Mutating a minibinder against a NadR/Ttd14 AAA domain protein

The target was a NadR/Ttd14 AAA domain-containing protein from Planctomycetota.

Target sequence: MRIAISGAQSTGKTTLAHALTEVLDHSRVEPEPFRVLKDRLNLVSGAHTMTPQHELALIKHNQGRLTAFRAGETVLFDRCALDALAHAEVARAAGNSEFTESWLDRLRIETNLALSKIELLLVVRIDPEVPLAEDGVRSTDVEYRILVDQKIAELAEGHPTAQEITGSRSERIDHVCALVEAMRPST

Starting minibinder: MLKRIEKMKKLLDEIGDNIYDKKISVKLAKEVEKELKILGKSLSSKAEFDYELTKFLIKYLKQAAKKDEIDFIRFLINMIKDSLNDIEKIVKAE

Structure prediction before any mutation:
Amino acid sequence: MRIAISGAQSTGKTTLAHALTEVLDHSRVEPEPFRVLKDRLNLVSGAHTMTPQHELALIKHNQGRLTAFRAGETVLFDRCALDALAHAEVARAAGNSEFTESWLDRLRIETNLALSKIELLLVVRIDPEVPLAEDGVRSTDVEYRILVDQKIAELAEGHPTAQEITGSRSERIDHVCALVEAMRPST
Amino acid sequence: MLKRIEKMKKLLDEIGDNIYDKKISVKLAKEVEKELKILGKSLSSKAEFDYELTKFLIKYLKQAAKKDEIDFIRFLINMIKDSLNDIEKIVKAE
Repeated sequence: MRIAISGAQSTGKTTLAHALTEVLDHSRVEPEPFRVLKDRLNLVSGAHTMTPQHELALIKHNQGRLTAFRAGETVLFDRCALDALAHAEVARAAGNSEFTESWLDRLRIETNLALSKIELLLVVRIDPEVPLAEDGVRSTDVEYRILVDQKIAELAEGHPTAQEITGSRSERIDHVCALVEAMRPST
Repeated sequence: MLKRIEKMKKLLDEIGDNIYDKKISVKLAKEVEKELKILGKSLSSKAEFDYELTKFLIKYLKQAAKKDEIDFIRFLINMIKDSLNDIEKIVKAE
């Protein structure tokens, strides 16, 4: 079973993914593509600094990870192609002219291909009760995070098994476990 | 164009075979870039995005080779080969 966890930066996705491996049998976490690639491809966050080539590279990397599936295994993907597409869409809306409509059309096609292989898409939202402005974080970074959060939620509406998960960590874990159990054949 | 794609894949394999020789790896990475520029003159617009991705990845391959970033060189070789395979599929379909 392939489960993806999408959400803006600092929404607890990685912590949730690892907590789920403690309760879901035969499970593992596949780390987020940006964490793997960021220092090596000089990836930067920000609507005016990212390029379509960066986002396509992230999506292609995610597509490759989806093929490393073993029978009986549950794989928890920390972000997926939807997250990369969301960043690209926000960059275009912010006026980044490198993201032409032709580039966005290609990124949408590749994202839809990747999403077709995911059985459960979990959407983690920014918690409105947690301050977004932290020490050393600029207001433009906070605004960008909010736009990405909104875009992920919007794009996820197009995915058949998208589920928004909220609440405490234990409530989110219980919710995900119930969703996974409901997807299993009765035996 | 298929012969040129195959030549580029062989050059990437040769980088892998010489991955601990920085001078050879840098030279071969530049040769892959040269072959891509020649290939790009013949590619149809259907391969535009795969060409641009390949060009982007080779830029970082050259930088990784100059910095002697062994694990990243291996990673980039694999991504570039995958991108060349996508170009090859488009070329064969034409």

Every structure and change in binding described here was predicted by computation, and none was measured.

1. The first trial was p.Phe49Ile/p.Leu53Arg, both in the binder's third helix. Phe49 had rested against target Ser102, Trp103 and Arg106, and Leu53 against target Leu56 and Ala57. The pair was predicted to be highly damaging, so the starting sequence remained the working design. The variant could not be placed reliably on the target. A charged arginine may have suited the nonpolar patch poorly, or the branched isoleucine may have fitted badly, but the two effects could not be separated.

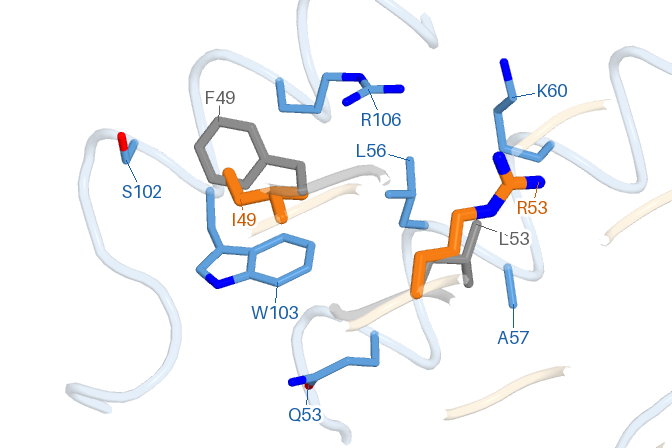
The sites of p.Phe49Ile/p.Leu53Arg, with old side chains in gray, new ones in orange, and target residues including Leu56, Ala57 and Trp103 in blue. Dashes in these pictures mark polar contacts in a single prediction; the description keeps to bonds found in a majority of the models.

2. In helix 4, p.Phe75Met replaced a ring that touched target Leu37 and His61. Predicted binding was essentially unchanged, and the working design kept Phe75. Methionine still met Leu37 but no longer reached His61, suggesting that a flexible hydrophobic side chain could do much of the ring's job.

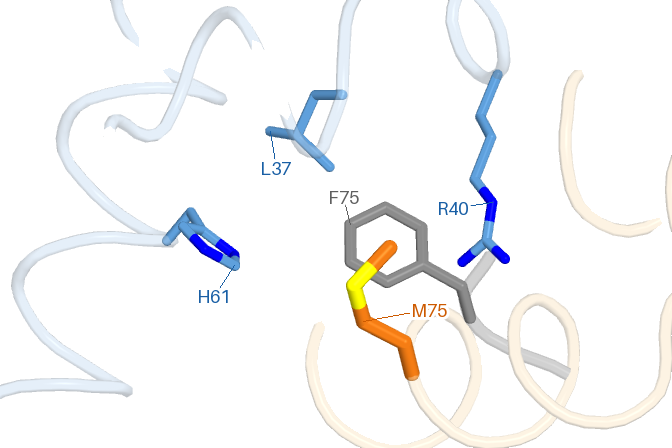
The p.Phe75Met mutation beside target Leu37, Arg40 and His61.

3. Next, p.Phe49Asn put a small amide where the ring had met target Ser102, Trp103 and Arg106. This variant was a poorer predicted binder and was dropped. No dependable model of the complex emerged, but a short polar side chain would plausibly cover the target's tryptophan less well than phenylalanine had.

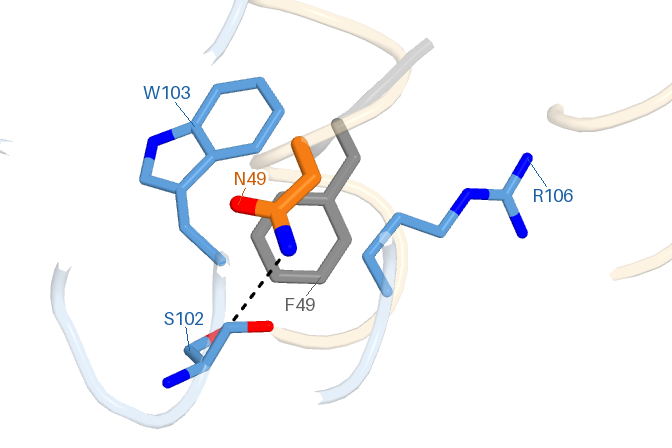
The p.Phe49Asn mutation with target Ser102, Trp103 and Arg106.

4. The pair p.Phe49Gly/p.Phe56Asn removed two rings from helix 3. Phe49 had occupied the patch around target Trp103, while Phe56 had lain against target Leu41, Gln53 and His54. Predicted binding was greatly reduced, and the working design stood. The binding arrangement was too uncertain to assign new contacts. Loss of nonpolar surface at both sites was a likely cause, and glycine may also have loosened the helix.

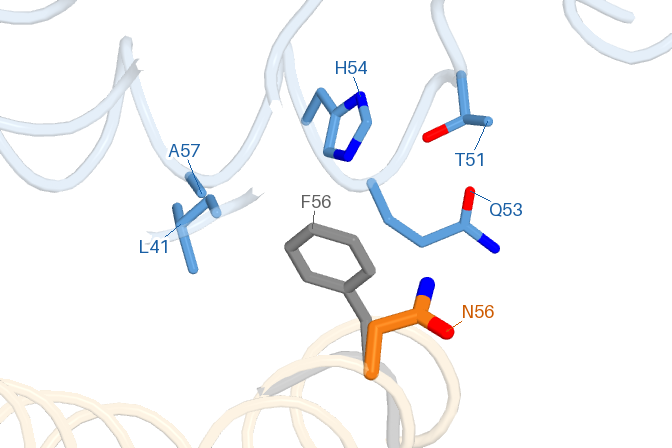
The p.Phe56Asn mutation, laid onto the working design's pose, near target Leu41, Gln53 and His54.

5. With p.Phe49Leu/p.Leu53Gln, the mutations fell on the ring beside target Trp103 and the leucine touching target Leu56 and Ala57. The result was expected to be a much stronger binder and became the working design. Leu49 preserved the contacts with target Ser102, Trp103 and Arg106. The binder's new Gln53 lay against target Gln53 and Leu56 and hydrogen bonded to the backbone of target Gln53. Elsewhere, salt bridges appeared from binder Asp82 to target Lys60 and from binder Asp86 to target Arg106, while binder Phe56 lost touch with target Leu41. Adding polar bonds while retaining hydrophobic cover could explain the gain, although neither mutation could be credited alone.

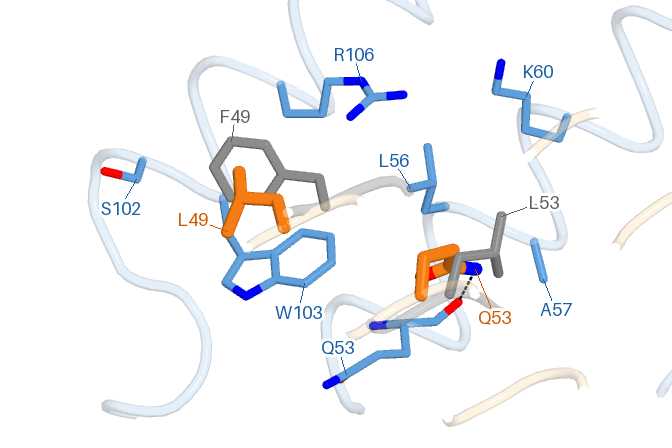
The p.Phe49Leu/p.Leu53Gln pair among target residues including Gln53, Leu56, Trp103 and Arg106.

6. The mutation p.Phe56Leu exchanged the ring that now contacted target Gln53 and His54 for a smaller aliphatic group. It was predicted to be strongly deleterious and was not kept. Leu56 reached only target Gln53, and binder Tyr60 lost its hydrogen bond to the backbone of target Leu41, though binder Phe72 picked up target Val36. Hydrophobicity alone seemed insufficient here, perhaps because it took a broad, flat ring to reach His54.

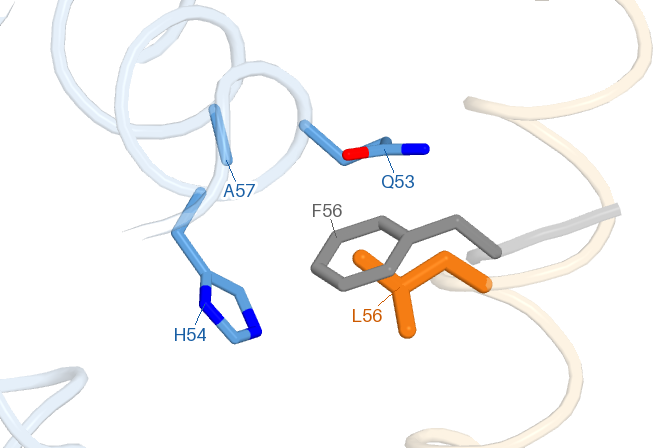
The p.Phe56Leu mutation facing target Gln53, His54 and Ala57.

7. In p.Phe56Leu/p.Met79Gln, the same replacement beside target Gln53 and His54 was joined by one in helix 4, where Met79 had touched target Ala57 and Lys60. This was a far poorer predicted binder than the working design and was set aside. Leu56 again missed His54, and Gln79 only grazed target Ala57, Lys60 and His61. Binder Tyr60 traded its hydrogen bond with target Leu41 for one with His54, and binder Glu69 formed a salt bridge with target Arg40. Those additions apparently could not offset the thinner packing.

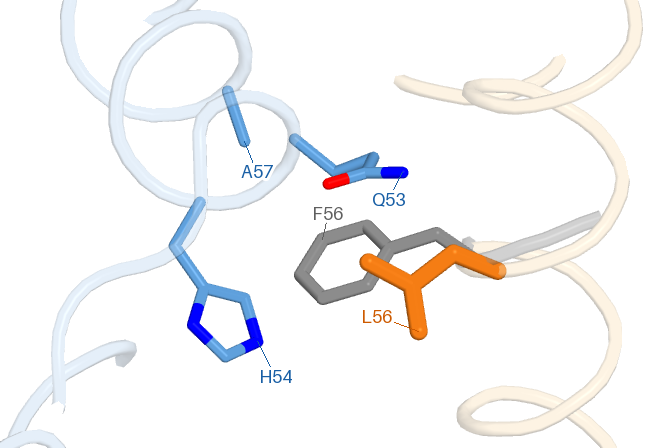
The p.Phe56Leu half of the pair, with target Gln53, His54 and Ala57.

8. Then p.Leu49Trp enlarged the side chain that sat against target Ser102, Trp103 and Arg106. Predicted binding fell sharply, so Leu49 stayed. Without a trustworthy bound structure, the reason could only be inferred. Phenylalanine and leucine had both been accommodated, and tryptophan's double ring may simply have been too bulky.

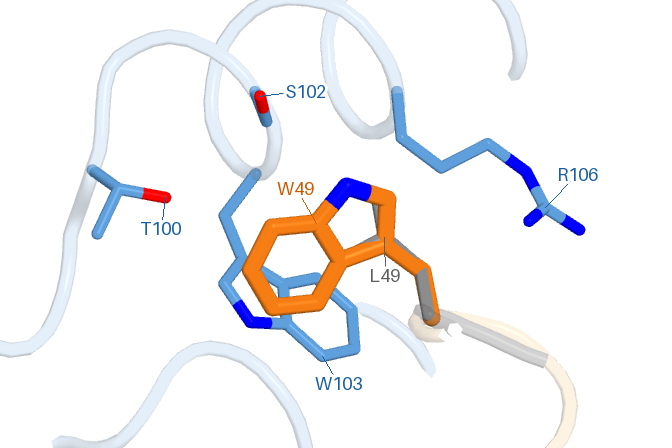
The p.Leu49Trp mutation, superimposed on the working design's pose, with target Thr100, Ser102, Trp103 and Arg106.

9. In a binder loop, p.Glu69Asp shortened an acidic residue that had no persistent contact with the target in the working design. The mutation was predicted to be advantageous and was carried forward. Asp69 settled against target Arg40 and made a salt bridge with it. Since the charge was the same, the benefit probably came from geometry, with the shorter, less flexible side chain holding its carboxylate in a more useful place.

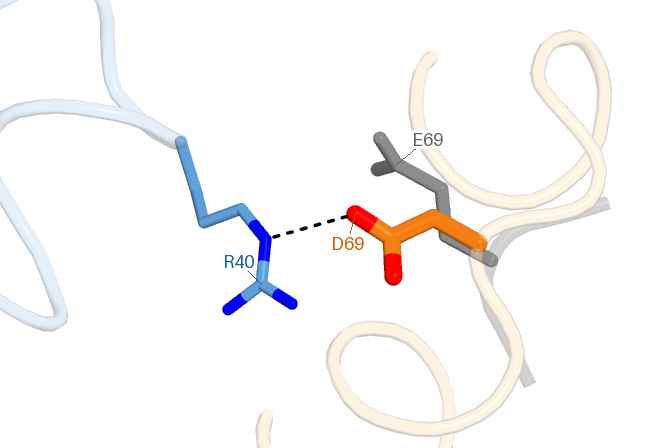
The p.Glu69Asp mutation and target Arg40.

10. The trial p.Leu49Tyr/p.Tyr60Leu altered two sites in helix 3. Leu49 had contacted target Ser102, Trp103 and Arg106, while Tyr60 had leaned on target Leu41 and hydrogen bonded to its backbone. The variant was expected to be a much weaker binder and was discarded. Tyr49 retained only Trp103, Leu60 touched Leu41 without the hydrogen bond, and binder Phe72 parted from Leu41. A poor fit for tyrosine's hydroxyl or the missing bond could have been responsible, and this trial alone could not say which.

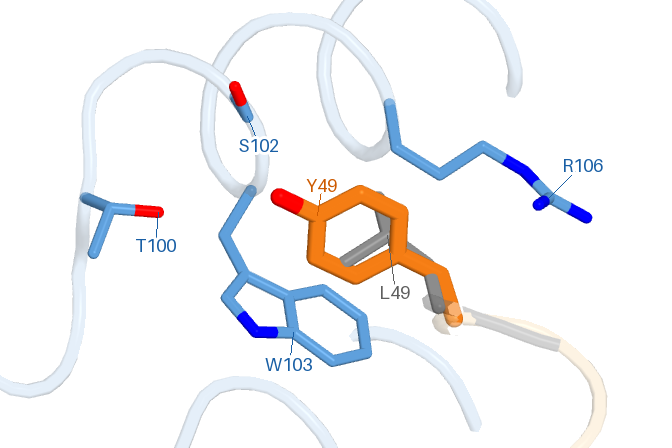
The p.Leu49Tyr mutation near target Thr100, Ser102, Trp103 and Arg106.

11. With p.Met79Asn, a short amide replaced the methionine lying against target Ala57. Predicted binding was reduced, and the working design kept Met79. Asn79 made only a glancing contact with target Lys60. Binder Asp86 also lost its salt bridge to that lysine, and binder Asp69 fitted less closely against target Arg40. Asparagine was probably too short and polar to cover the alanine's methyl group.

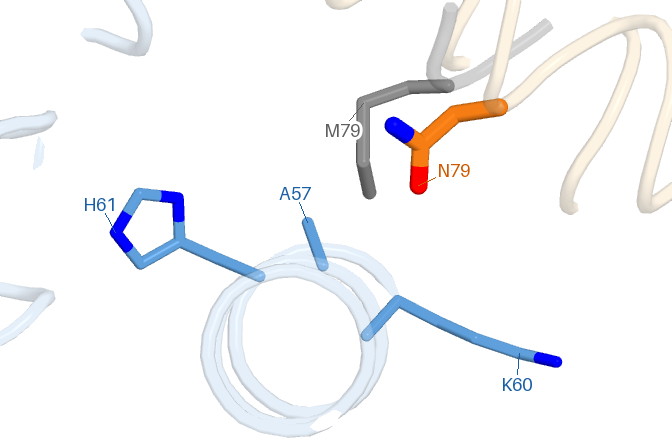
The p.Met79Asn mutation opposite target Ala57, Lys60 and His61.

12. On its own, p.Tyr60Leu removed the tyrosine that touched target Leu41 and bonded to its backbone. This was predicted to be beneficial, and the variant became the working design. Leu60 instead met target Val44 and Ser45, and binder Phe72 also gained Val44. Binder Asp69 lost its close fit against target Arg40 but kept the salt bridge. New nonpolar contact around Val44 seemingly outweighed the lost hydrogen bond. The result also pointed to Tyr49 as the likelier problem in trial 10.

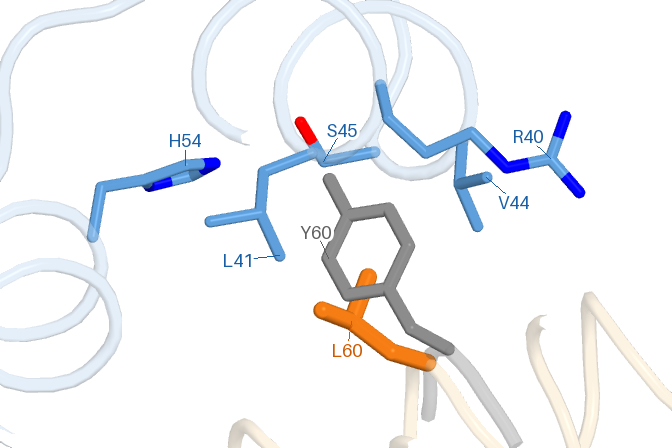
The p.Tyr60Leu mutation with target Arg40, Leu41, Val44, Ser45 and His54.

13. The mutation p.Met79Asn was then made in the new working design, where Met79 touched both Ala57 and His61 of the target. Here it was predicted to be severely damaging and was rejected. Asn79 merely brushed target Ala57, Lys60 and His61. Binder Leu60 lost target Ser45, and binder Phe72 exchanged target Val44 for Leu37. These more distant changes suggested that methionine helped seat the neighboring part of the interface as well as filling its own site.

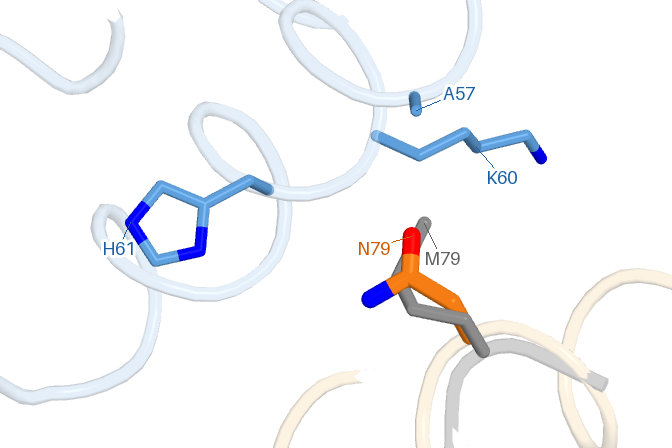
The p.Met79Asn mutation in the Leu60 background, with target Ala57, Lys60 and His61.

14. The pair p.Lys81Ser/p.Asp82Met changed adjacent residues in helix 4. Lys81 had no lasting target contact, whereas Asp82 formed a salt bridge with target Lys60. The variant was a poorer predicted binder and was not adopted. Ser81 stayed out of the interface, and Met82 lay against Lys60 but could not pair with its charge. Binder Asp86 came near the similarly charged target Glu110, binder Leu60 exchanged target Ser45 for Leu41, and binder Phe72 lost target Val44. The missing salt bridge was the most plausible cause, though an effect of serine on the helix could not be excluded.

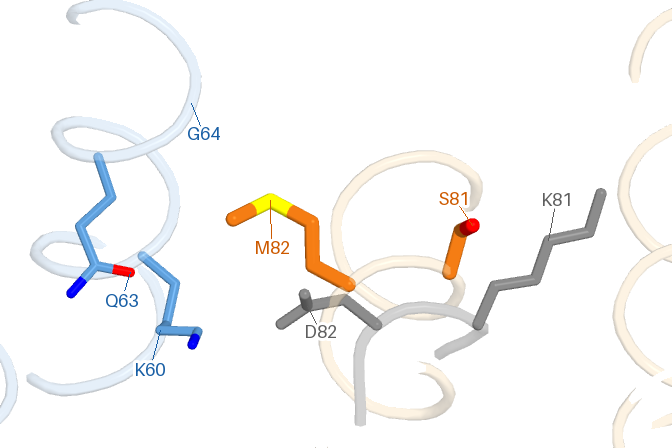
The p.Lys81Ser/p.Asp82Met pair with target Lys60, Gln63 and Gly64.

15. In p.Asp13Asn/p.Met79Asn, a helix 1 aspartate with no regular target partner was changed along with the methionine that met target Ala57 and His61. Predicted binding was much reduced, leaving the working design in place. Neither asparagine engaged the target consistently, and binder Phe72 again lost target Val44. The resemblance to trial 13 suggested that removing Met79 was enough to account for the result.

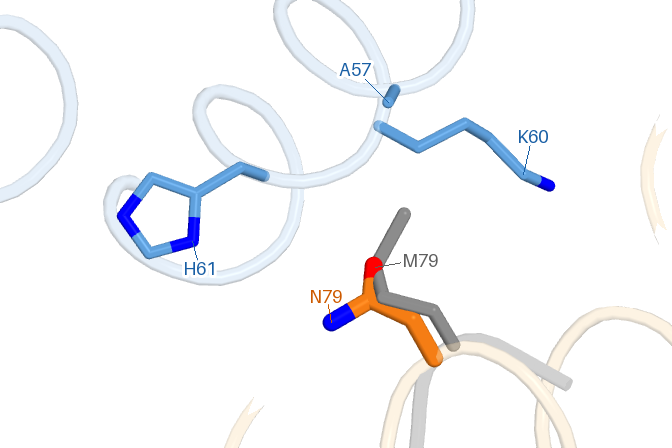
The p.Met79Asn half of the pair, beside target Ala57, Lys60 and His61.

16. The trial p.Met79Asn/p.Lys89Ala combined the same replacement at target Ala57 and His61 with the removal of a helix 4 lysine that had no stable contact across the interface. It was expected to be a far weaker binder and was not retained. Asn79 skimmed target Ala57, Lys60 and His61, and Ala89 found no partner. Binder Leu60 and Phe72 lost target Ser45 and Val44, respectively. Once more, the missing methionine was the likely cause.

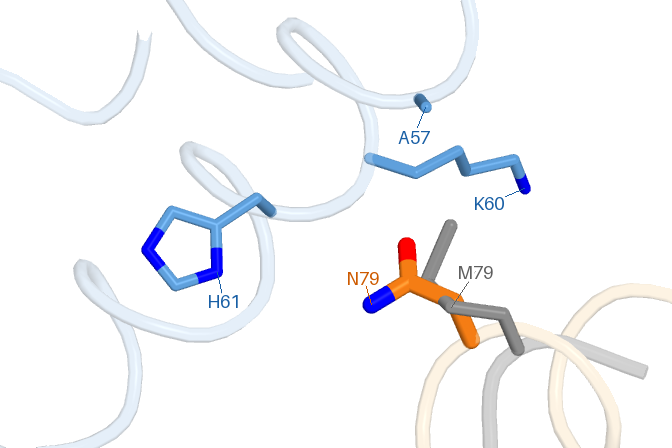
Target Ala57, Lys60 and His61 around the p.Met79Asn site.

The best design overall was the one from trial 12, carrying p.Phe49Leu/p.Leu53Gln/p.Tyr60Leu/p.Glu69Asp. It was a far better predicted binder than the starting sequence, and its interface was modelled with confidence.

Final minibinder: MLKRIEKMKKLLDEIGDNIYDKKISVKLAKEVEKELKILGKSLSSKAELDYEQTKFLIKLLKQAAKKDDIDFIRFLINMIKDSLNDIEKIVKAE

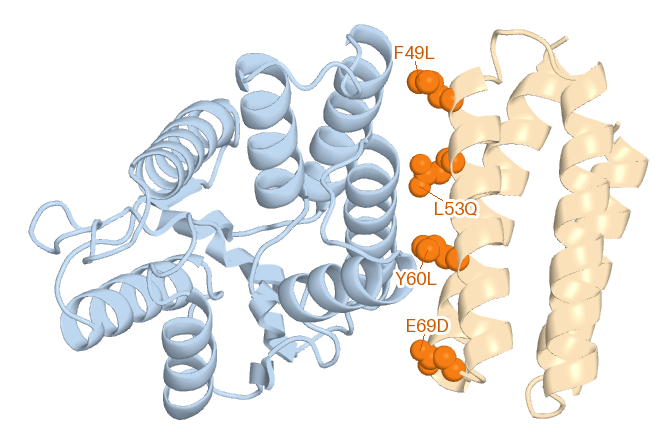
The whole final complex, with the target in pale blue, the binder in pale orange, and side chains that differ from the start as orange spheres.

For this target, the predictions favored two binder helices presenting closely fitted hydrophobic side chains. On helix 3, that meant a moderately sized one at position 49, such as leucine, against target Ser102 and Trp103, and phenylalanine at 56 against target Gln53 and His54. Leucine was preferred to tyrosine at 60, where it reached target Val44 and Ser45. Glutamine at 53, which bonded to the target backbone, was favored in combination with Leu49. On helix 4, a long nonpolar methionine at 79 covered target Ala57 and His61. Binder Phe72, never varied, lay against target Arg40, Leu41 and Val44, while position 75 accepted either phenylalanine or methionine beside target Leu37.

Around those contacts, the favored design set acidic residues against the target's basic ones. Binder Asp69 paired with target Arg40, Asp82 with target Lys60, Asp50 with target Arg106, and Asp86 with both Lys60 and Arg106, although Asp50 and Asp86 were never mutated. The predictions argued against asparagine or tryptophan at binder position 49, leucine at 56 and asparagine at 79. Isoleucine, glycine or tyrosine at 49, arginine at 53, asparagine at 56, glutamine at 79 and methionine at 82 also appeared in poorer predicted binders, but only alongside another mutation, so the case against each was less certain.